# Nanobody substitutions against a Mesorhizobium DUF302 protein

The target is a DUF302 domain-containing protein from an unclassified Mesorhizobium.

Target sequence: MRDASDVSNGTAGVATWAGSHNGERAQVRTIVDTLATRKLPARWLSVSITEPVAVPGVFDMMMRPGSPTTFSNFDHLEHTLPKTAAFPDEAVLRTNRKGVVFPQEVIAAHAGIFAEGHAKELLITPKGVRIVWLLAQADRARYGVFRQAAFGDARLDPALIEKLLGAASSVRDAINQCERQAA

Starting nanobody, numbered sequentially along the chain: QVQLQESGGGLVQAGGSLRLSCAASGSIFSSSQVGWYRQAPGKEREFVAGINFRGNTYYADSVKGRFTISRDNAKNTVYLQMNSLKPEDTAVYYCAVDVFFIGDLFLPDEDDADYWGQGTQVTVSS

Computed backbone of the complex, before any changes:
């Protein structure tokens, strides 16, 4: 992570880093999700490139969607997109607009990190690209006895952040290059 | 793509109440975040109240306890109930919608709003 000269304080007290990554505006957030009543709470890493993307709407890919989460609008997106074989079997694609077409093969070619079990969400909008990654889930034994979320020694790895920012940037660049060629 | 229509503004005595409405076109509204902003003459536009896609509500300190934001997704409408109005609440009130949010998920930044209404005047006389 380069040139992190600004720190943005979220209004809900959530720590957010905002800065520049290879000349693109970026955000990094950690999120503790305690919404699920029968599942262990989880700590998530959200990484975004907040630069324009040439898409006609919201493209949201969620791996193994299930119970609602606090980090995503996925469950409120009304339209499920048909999925090509280039995406993992466990992925579900949604959009907010009926009949929009996304460059799915291009997106899939640059989303290889979603073969890893920790990758959860790829969100693409005209405002940027966000990747959500599972950092930790609460210890089952501790949560069941004390009803406290404990995540062990889960720390932010700068190499992971760089990998996710790189993946988000790569998806954005590929989409924008595809749009320029179609023009 | 989304058209927003504010209504419910007008002249009211201090201590009175008004209810603003923001009606939006299309089903895209139910998956959006909505904010109310206001701009008094000679001042910068400021955040008043917001409601995210999950229904969580947020308020500027100056209006907490007096204003209530709510949404009716079946009618594609957001409401701002304004009680105990003060002369300092006099402003043009704008509805703004963030459909394509990517960064912060819960409090719309004015610069991140995708669509704006034309505004409705609220005047509170002393």
């Amino acid at each position: 992570m380069r040139d992190a000269s600004d720190v943005s304080n979220g209004t809900a007290g959530v720590a957010t880093w905002a800065g520049s990554h290879n000349g693109e505006r970026a955000q990094v957030r950690t999120i503790v999700d305690t919404l699920a009543t029968r599942k262990l709470p989880a700590r998530w890493l959200s990484v975004s490139i907040t630069e324009p993307v040439a898409v006609p709407g919201v493209f949201d890919m969620m791996m193994r969607p299930g119970s609602p989460t606090t980090f995503s609008n996925f469950d409120h997106l009304e339209h499920t997109l048909p999925k090509t074989a280039a995406f993992p079997d466990e992925a579900v694609l949604r959009t907010n607009r009926k009949g929009v077409v996304f460059p799915q093969e291009v997106i899939a070619a640059h989303a290889g990190i979603f073969a890893e079990g920790h990758a959860k969400e790829l969100l693409i909008t005209p405002k940027g690209v966000r990747i959500v990654w599972l950092l930790a889930q609460a210890d089952r034994a501790r949560y069941g006895v004390f009803r406290q979320a404990a995540f062990g020694d889960a720390r932010l790895d700068p190499a992971l952040i760089e990998k996710l920012l790189g993946a988000a940037s790569s998806v954005r660049d590929a989409i924008n290059q595809c749009e320029r060629q179609a023009a | 793509q989304v058209q927003l229509q504010e209504s419910g503004g007008g002249l009211v005595q201090a201590g009175g109440s008004l209810r603003l409405s923001c009606a939006a076109s299309g089903s895209i509204f139910s998956s959006s975040q909505v904010g109310w902003y206001r701009q008094a003459p000679g001042k910068e536009r400021e955040f008043v109240a917001g409601i995210n896609f999950r229904g969580n509500t947020y308020y500027a300190d100056s209006v907490k306890g007096r204003f209530t934001i709510s949404r009716d997704n079946a009618k594609n409408t957001v409401y701002l109930q304004m009680n105990s109005l003060k002369p300092e609440d006099t402003a043009v009130y704008y509805c703004a919608v963030d459909v394509f949010f990517i960064g912060d998920l819960f409090l719309p930044d004015e610069d991140d709003a995708d669509y704006w209404g034309q505004g409705t005047q609220v005047t509170v006389s002393s």

All structures and binding effects here are computed predictions, with no experimental measurements behind them.

## Phe53 to Ile, Phe100 to Tyr, Asp112 to Leu

The binder's Phe53, in CDR2, rests against target Ser72 and Asn73. In CDR3, Phe100 contacts target Val58, Pro126 and Lys127 and makes a backbone hydrogen bond to Thr125, while binder Asp112 makes one to Lys127. With these three substitutions, predicted binding comes out about equal to that of the starting design, which remains the current lead.

The pose shifts: Ile53 has no lasting contact, Tyr100 lies against target Val58 and Asn96, and Leu112 keeps its bond while also leaning on Lys127. Gains and losses may cancel.

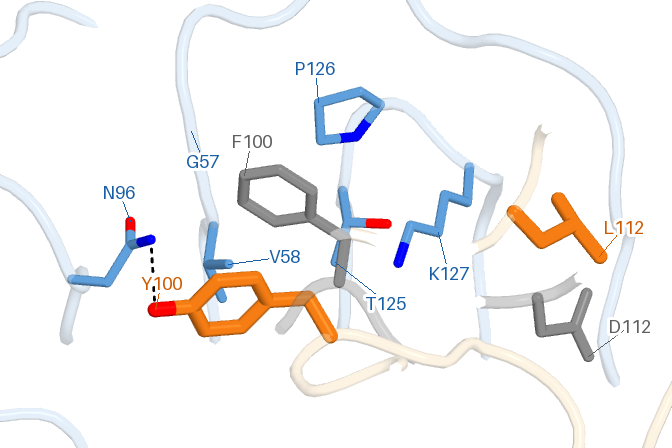
Phe100 to Tyr and Asp112 to Leu (old side chains gray, new orange), with target Val58, Asn96 and Lys127 in blue. Dashes in these pictures mark polar contacts in a single prediction; the description keeps to bonds found in a majority of the models.

## Asp98 to Gly

Asp98 in CDR3 forms a salt bridge with target Lys127. The glycine variant is predicted to bind about as well and is not kept. The bridge is gone, but binder Asp114, which also pairs with that lysine, may compensate.

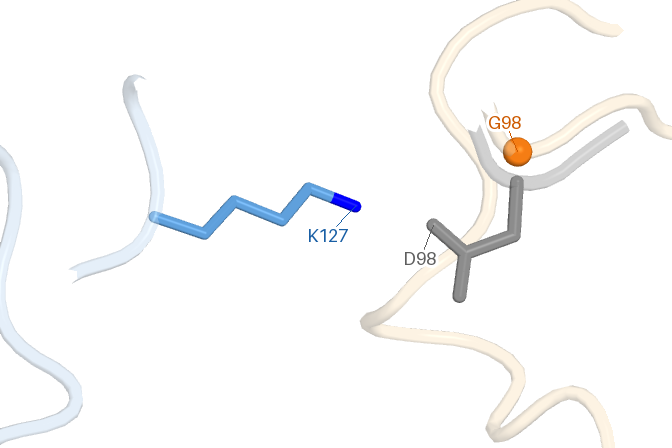
Asp98 to Gly, with target Lys127.

## Phe53 to Glu, Phe100 to Leu

This candidate replaces the rings lying against target Asn73 and Val58, respectively. It is expected to be less able to bind than the current lead. No reliable pose emerges, so lost aromatic packing is only a possible cause.

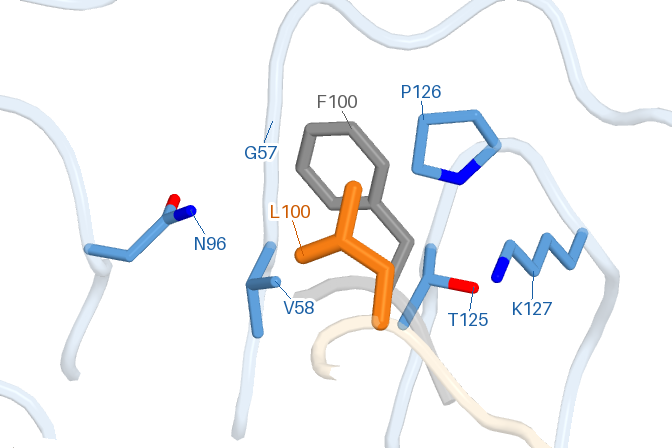
Phe100 to Leu, with target Val58, Pro126 and Lys127.

## Leu107 to Asp, Asp114 to Leu

In CDR3, Leu107 has no consistent target contact, and Asp114 pairs with target Lys127. With both substitutions, modelled binding comes out weaker than for the current lead. The binder's placement is uncertain, though leucine cannot preserve the salt bridge, which may contribute.

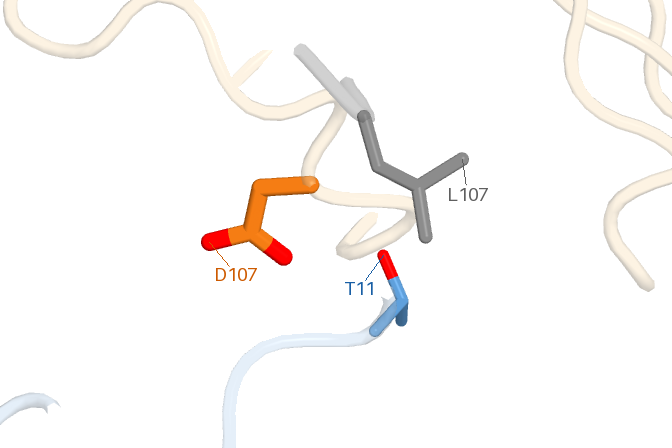
Leu107 to Asp, overlaid on the earlier design's pose, with target Thr11.

## Phe100 to Leu, Leu105 to Tyr

Phe100 sits against target Val58, Pro126 and Lys127, while Leu105 in CDR3 only grazes target Arg29. The variant is predicted to bind far worse and has no dependable pose. Both candidates with Leu100 lose ground, suggesting that this site prefers a ring, although neither isolates the substitution.

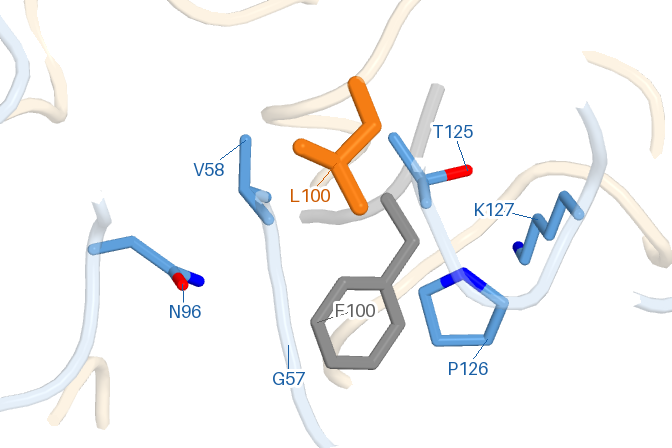
Phe100 to Leu, with target Gly57, Val58 and Pro126.

## Ile28 to Ser, Gly103 to Tyr, Asp112 to Gln

Ile28 in CDR1 brushes target Asn96, Gly103 in CDR3 scarcely reaches target Gln27, Arg29 and Arg130, and Asp112 has its backbone bond to target Lys127. These substitutions are expected to leave the binder better able to bind, and the candidate becomes the current lead.

In a shifted pose, Ser28 hydrogen-bonds to the Asn96 backbone, Tyr103 lies against target Gln27 and Thr50, and Gln112 retains the Lys127 bond. Binder Leu105 also settles against Arg29. The tyrosine plausibly fills space that glycine leaves empty, but the credit cannot be divided.

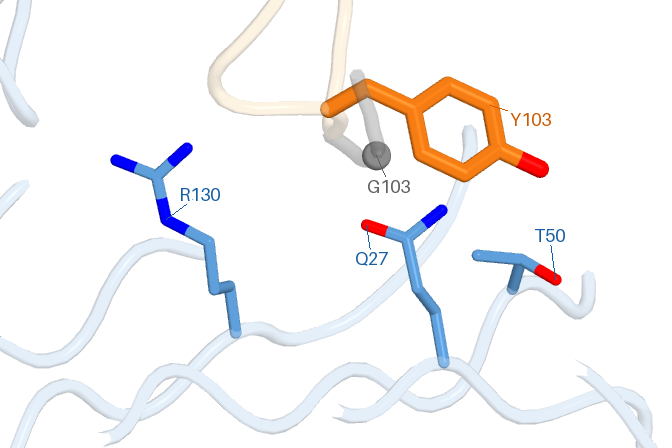
Gly103 to Tyr, with target Gln27, Thr50 and Arg130.

## Val99 to Phe, Gln112 to Tyr

Val99 in CDR3 lightly contacts target Val58 and Asn96, and Gln112 has a backbone bond to target Lys127. With both made aromatic, computed binding comes out far weaker than for the current lead. The rings may be too bulky, but there is no trustworthy pose to show it.

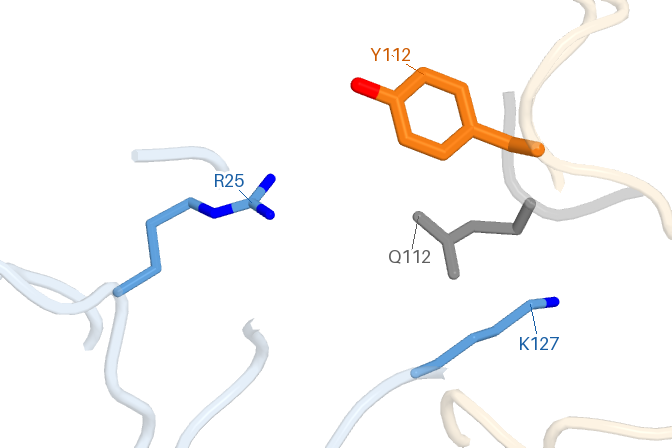
Gln112 to Tyr, overlaid on the earlier design's pose, with target Arg25 and Lys127.

## Ser28 to Thr, Asp104 to Asn

Ser28 bonds to the backbone of target Asn96, and Asp104 in CDR3 forms a salt bridge with target Arg29. The variant is predicted to bind far worse, and its pose is unresolved. Removing the acidic partner of Arg29 may be costly in this design, or threonine's extra methyl may fit poorly.

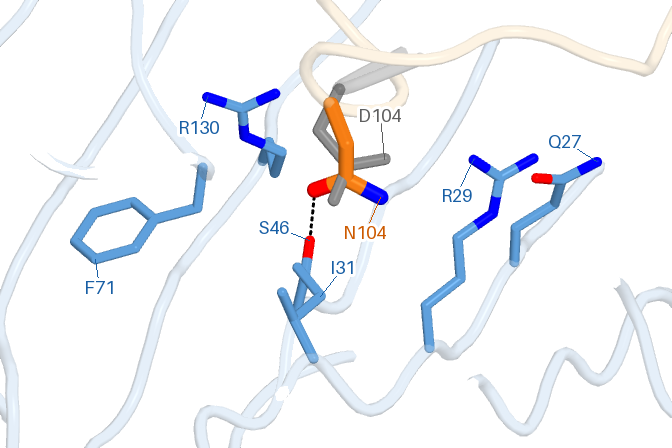
Asp104 to Asn, with target Gln27, Arg29 and Arg130.

## Phe100 to Tyr, Leu105 to Glu

Phe100 now contacts target Gly57, Val58, Pro126 and Lys127, and Leu105 rests on target Arg29. The pair of substitutions is expected to leave the binder better able to bind, and both are carried forward.

Tyr100 preserves the ring's contacts and the backbone bond to target Thr125, which binder Ile102 now also touches. Glu105 hydrogen-bonds to target Thr11. An acid may suit the surroundings of Arg29 better than leucine, though its effect is not isolated.

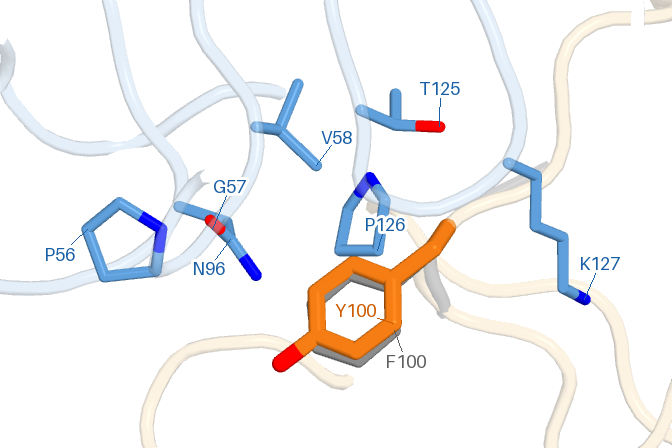
Phe100 to Tyr, with target Gly57, Val58, Pro126 and Lys127.

## Ser30 to Phe, Val99 to Ile

Ser30 in CDR1 just reaches target His76 and Glu78, and Val99 skims target Val58 and Asn96. With both enlarged, predicted binding comes out about equal, and the current lead stays. Phe30 lies against His76, while Ile99 remains marginal. The added contact may be too peripheral to matter.

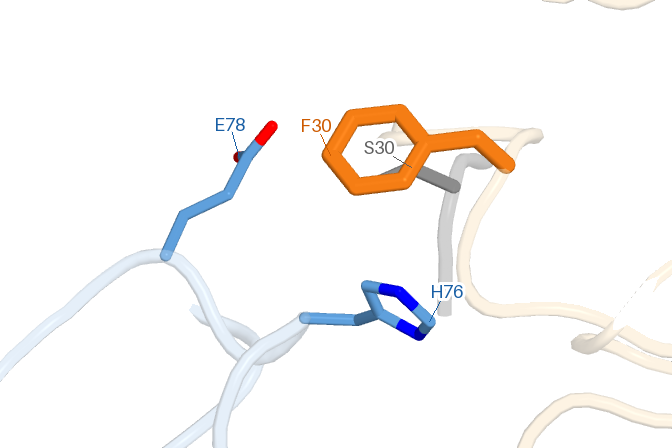
Ser30 to Phe, with target His76 and Glu78.

## Arg54 to Pro, Tyr103 to Met

Arg54 in CDR2 rests on target Thr70 and bonds to its backbone. Tyr103 contacts target Gln27 and Thr50, hydrogen-bonding to the latter. The variant is predicted to bind far worse than the current lead.

The pose shifts, Pro54 has no stable contact, and neighboring Phe53 leaves target Ser72 and Asn73. Met103 keeps the packing without the hydrogen bond. Neither new side chain can donate such a bond, and contacts gained elsewhere apparently do not compensate.

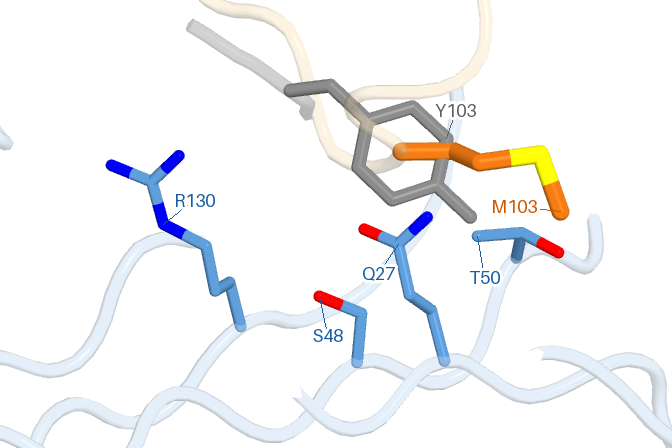
Tyr103 to Met, with target Gln27, Ser48 and Thr50.

## Ile102 to Phe, Asp114 to Glu

Ile102 in CDR3 nestles among target Thr50, Leu123, Thr125 and Lys127 through Arg130, and Asp114 pairs with Lys127. The substitutions are expected to leave the binder far less able to bind.

Phe102 occupies much the same site and Glu114 keeps the salt bridge, but binder Tyr100 loses target Val58 and its bond to Thr125. Despite some new contacts, the larger side chains may displace the loop.

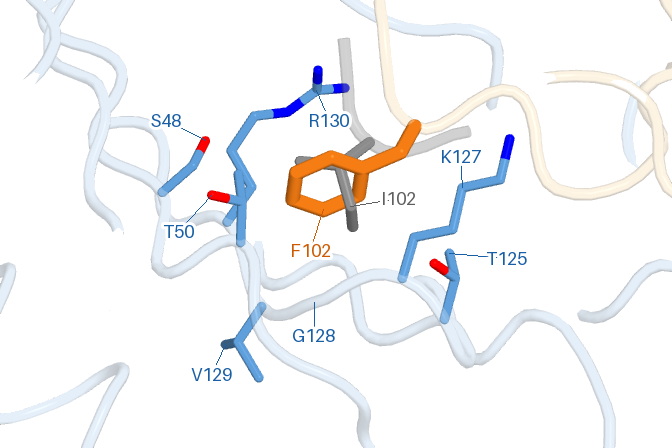
Ile102 to Phe, with target Ser48, Thr50 and Arg130.

## Tyr100 to Trp

Tyr100 lies between the target's Gly57–Val58 and Pro126–Lys127 loops. With tryptophan there, modelled binding comes out far weaker than for the current lead. Trp100 keeps Val58 but turns to target Leu77 and Asn96, and its backbone bond moves from Thr125 to Lys127. The double ring is probably too large for the original niche.

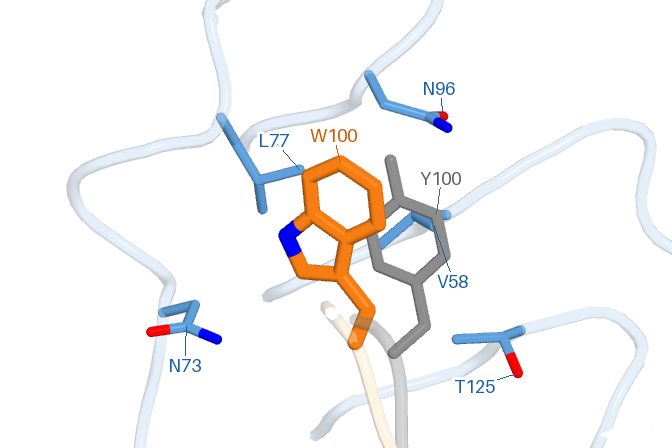
Tyr100 to Trp, with the old binder overlaid on the new pose beside target Val58, Leu77 and Asn96.

## Ser28 to Ile, Val99 to Pro

Ser28 bonds to the backbone of target Asn96, which Val99 only brushes. The variant is predicted to bind worse than the current lead. Ile28 trades the bond for packing, and Pro99 gains a backbone bond to Asn96. However, binder Tyr100 and Ile102 lose packing against target Val58 and Thr125, respectively, perhaps because proline reshapes CDR3.

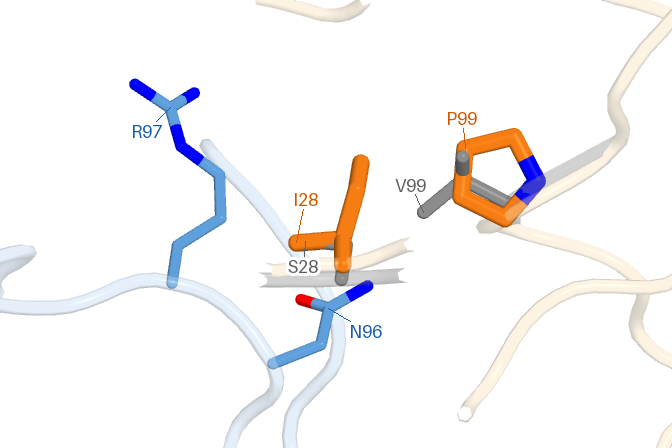
Ser28 to Ile and Val99 to Pro, with target Asn96 and Arg97.

## Ser28 to Leu, Arg54 to Gln

Ser28 and Arg54 bond to the target backbone at Asn96 and Thr70, respectively. This candidate is expected to be about as able to bind, and is not kept. Leu28 rests against Asn96, while Gln54 bonds to the backbone of target Thr69 and Thr70. Hydrogen bonding may matter more than charge at position 54.

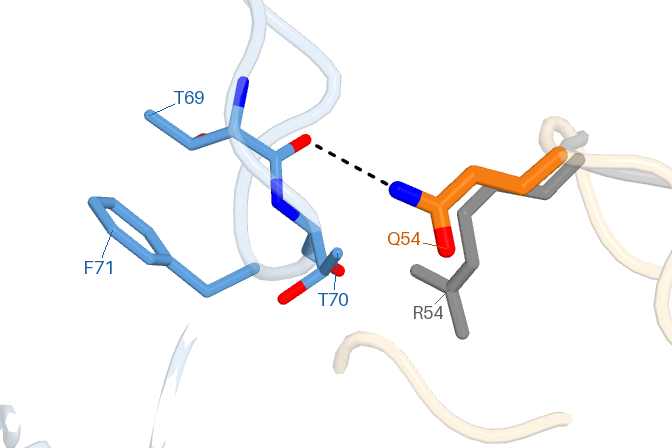
Arg54 to Gln, with target Thr69, Thr70 and Phe71.

## Phe53 to Thr

Phe53 covers target Ser72, Asn73 and His76. With threonine in its place, predicted binding comes out stronger, making this the current lead.

Thr53 only grazes Asn73 and His76, and binder Ser31 and Ile102 lose some contacts. However, binder Ser28 and Ser30 gain hydrogen bonds to target Glu78, and Tyr103 reaches target Arg29. The smaller residue may let the other loops seat more favorably.

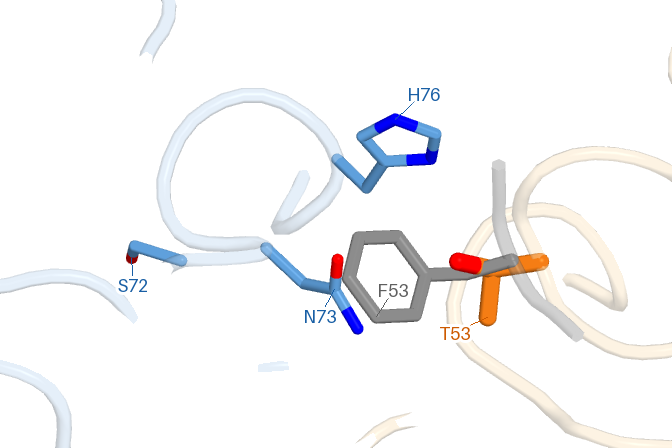
Phe53 to Thr, with target Ser72, Asn73 and His76.

## Asp104 to Asn, Ala113 to Val

Asp104 now lies against target Asn73, and Ala113 in CDR3 has no persistent contact. The variant is predicted to bind better and becomes the current lead.

Asn104 hardly meets Asn73 and Val113 gains no partner, so their own contacts do not explain the gain. Elsewhere, binder Ser31 regains a backbone bond to Asn73, and Thr53 closes on target Asn73 and His76. Unlike in the earlier Asn104 candidate, there is no salt bridge to Arg29 to break, which may make the substitution affordable.

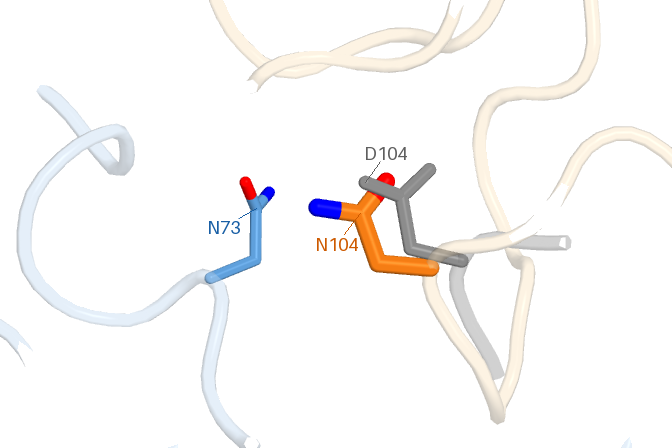
Asp104 to Asn, with target Asn73.

## Arg54 to Gly, Tyr103 to Asp, Gln112 to Asp

Arg54 engages target Thr69 and Thr70, Tyr103 spans target Gln27, Arg29, Ser48 and Arg130, and Gln112 bonds to target Lys127. The substitutions are expected to leave the binder less able to bind than the current lead.

Gly54 merely brushes target His76, Asp103 forms a salt bridge with Arg29, and Asp112 keeps the backbone bond. The new charge pair probably cannot replace the lost packing and hydrogen bonds.

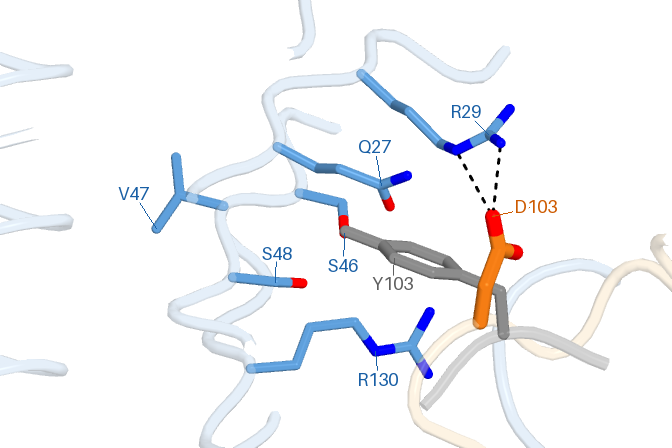
Tyr103 to Asp, with target Gln27, Arg29, Ser48 and Arg130.

## The resulting design

The best design overall carries Ile28 to Ser, Phe53 to Thr, Phe100 to Tyr, Gly103 to Tyr, Asp104 to Asn, Leu105 to Glu, Asp112 to Gln and Ala113 to Val. It is predicted to bind far better than the start, with a confidently modelled interface.

Final sequence: QVQLQESGGGLVQAGGSLRLSCAASGSSFSSSQVGWYRQAPGKEREFVAGINTRGNTYYADSVKGRFTISRDNAKNTVYLQMNSLKPEDTAVYYCAVDVYFIYNEFLPDEDQVDYWGQGTQVTVSS

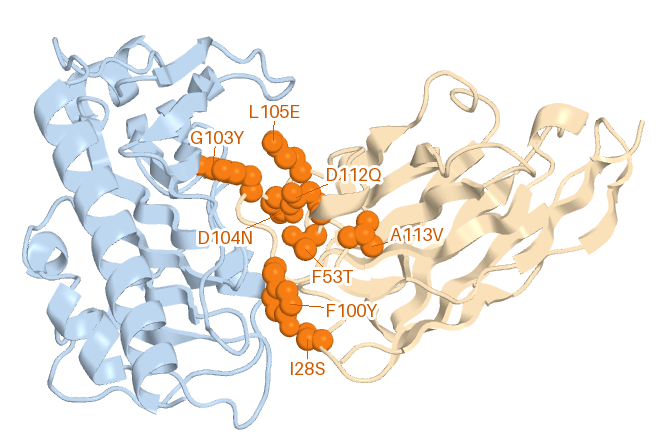
The final complex, with the target pale blue, the binder pale orange and substituted side chains as orange spheres.

## What the predictions favor

CDR3 carries most of the modelled interface. The predictions favor a single aromatic ring at binder position 100, between target Val58 and Pro126, and isoleucine at 102, against target Thr125, Gly128 and Arg130. At 103 they favor tyrosine, which combines broad packing with a hydrogen bond to target Ser48. Acids meet the target's basic residues: Glu105 pairs with Arg29, and Asp98 and Asp114 with Lys127, although Asp98 appears dispensable in the starting design.

In CDR2, the predictions favor a small polar residue at 53, beside target Asn73 and His76, and a hydrogen-bond donor at 54 for the target backbone around Thr69. In CDR1, Ser30 and Ser31 add bonds to target Glu78 and Asn73.

The clearest thing to avoid is tryptophan at 100. Leucine at 100, phenylalanine at 102, proline or phenylalanine at 99, proline or glycine at 54, and replacement of Tyr103 or Asp114 also look unfavorable, though each appears only alongside other substitutions.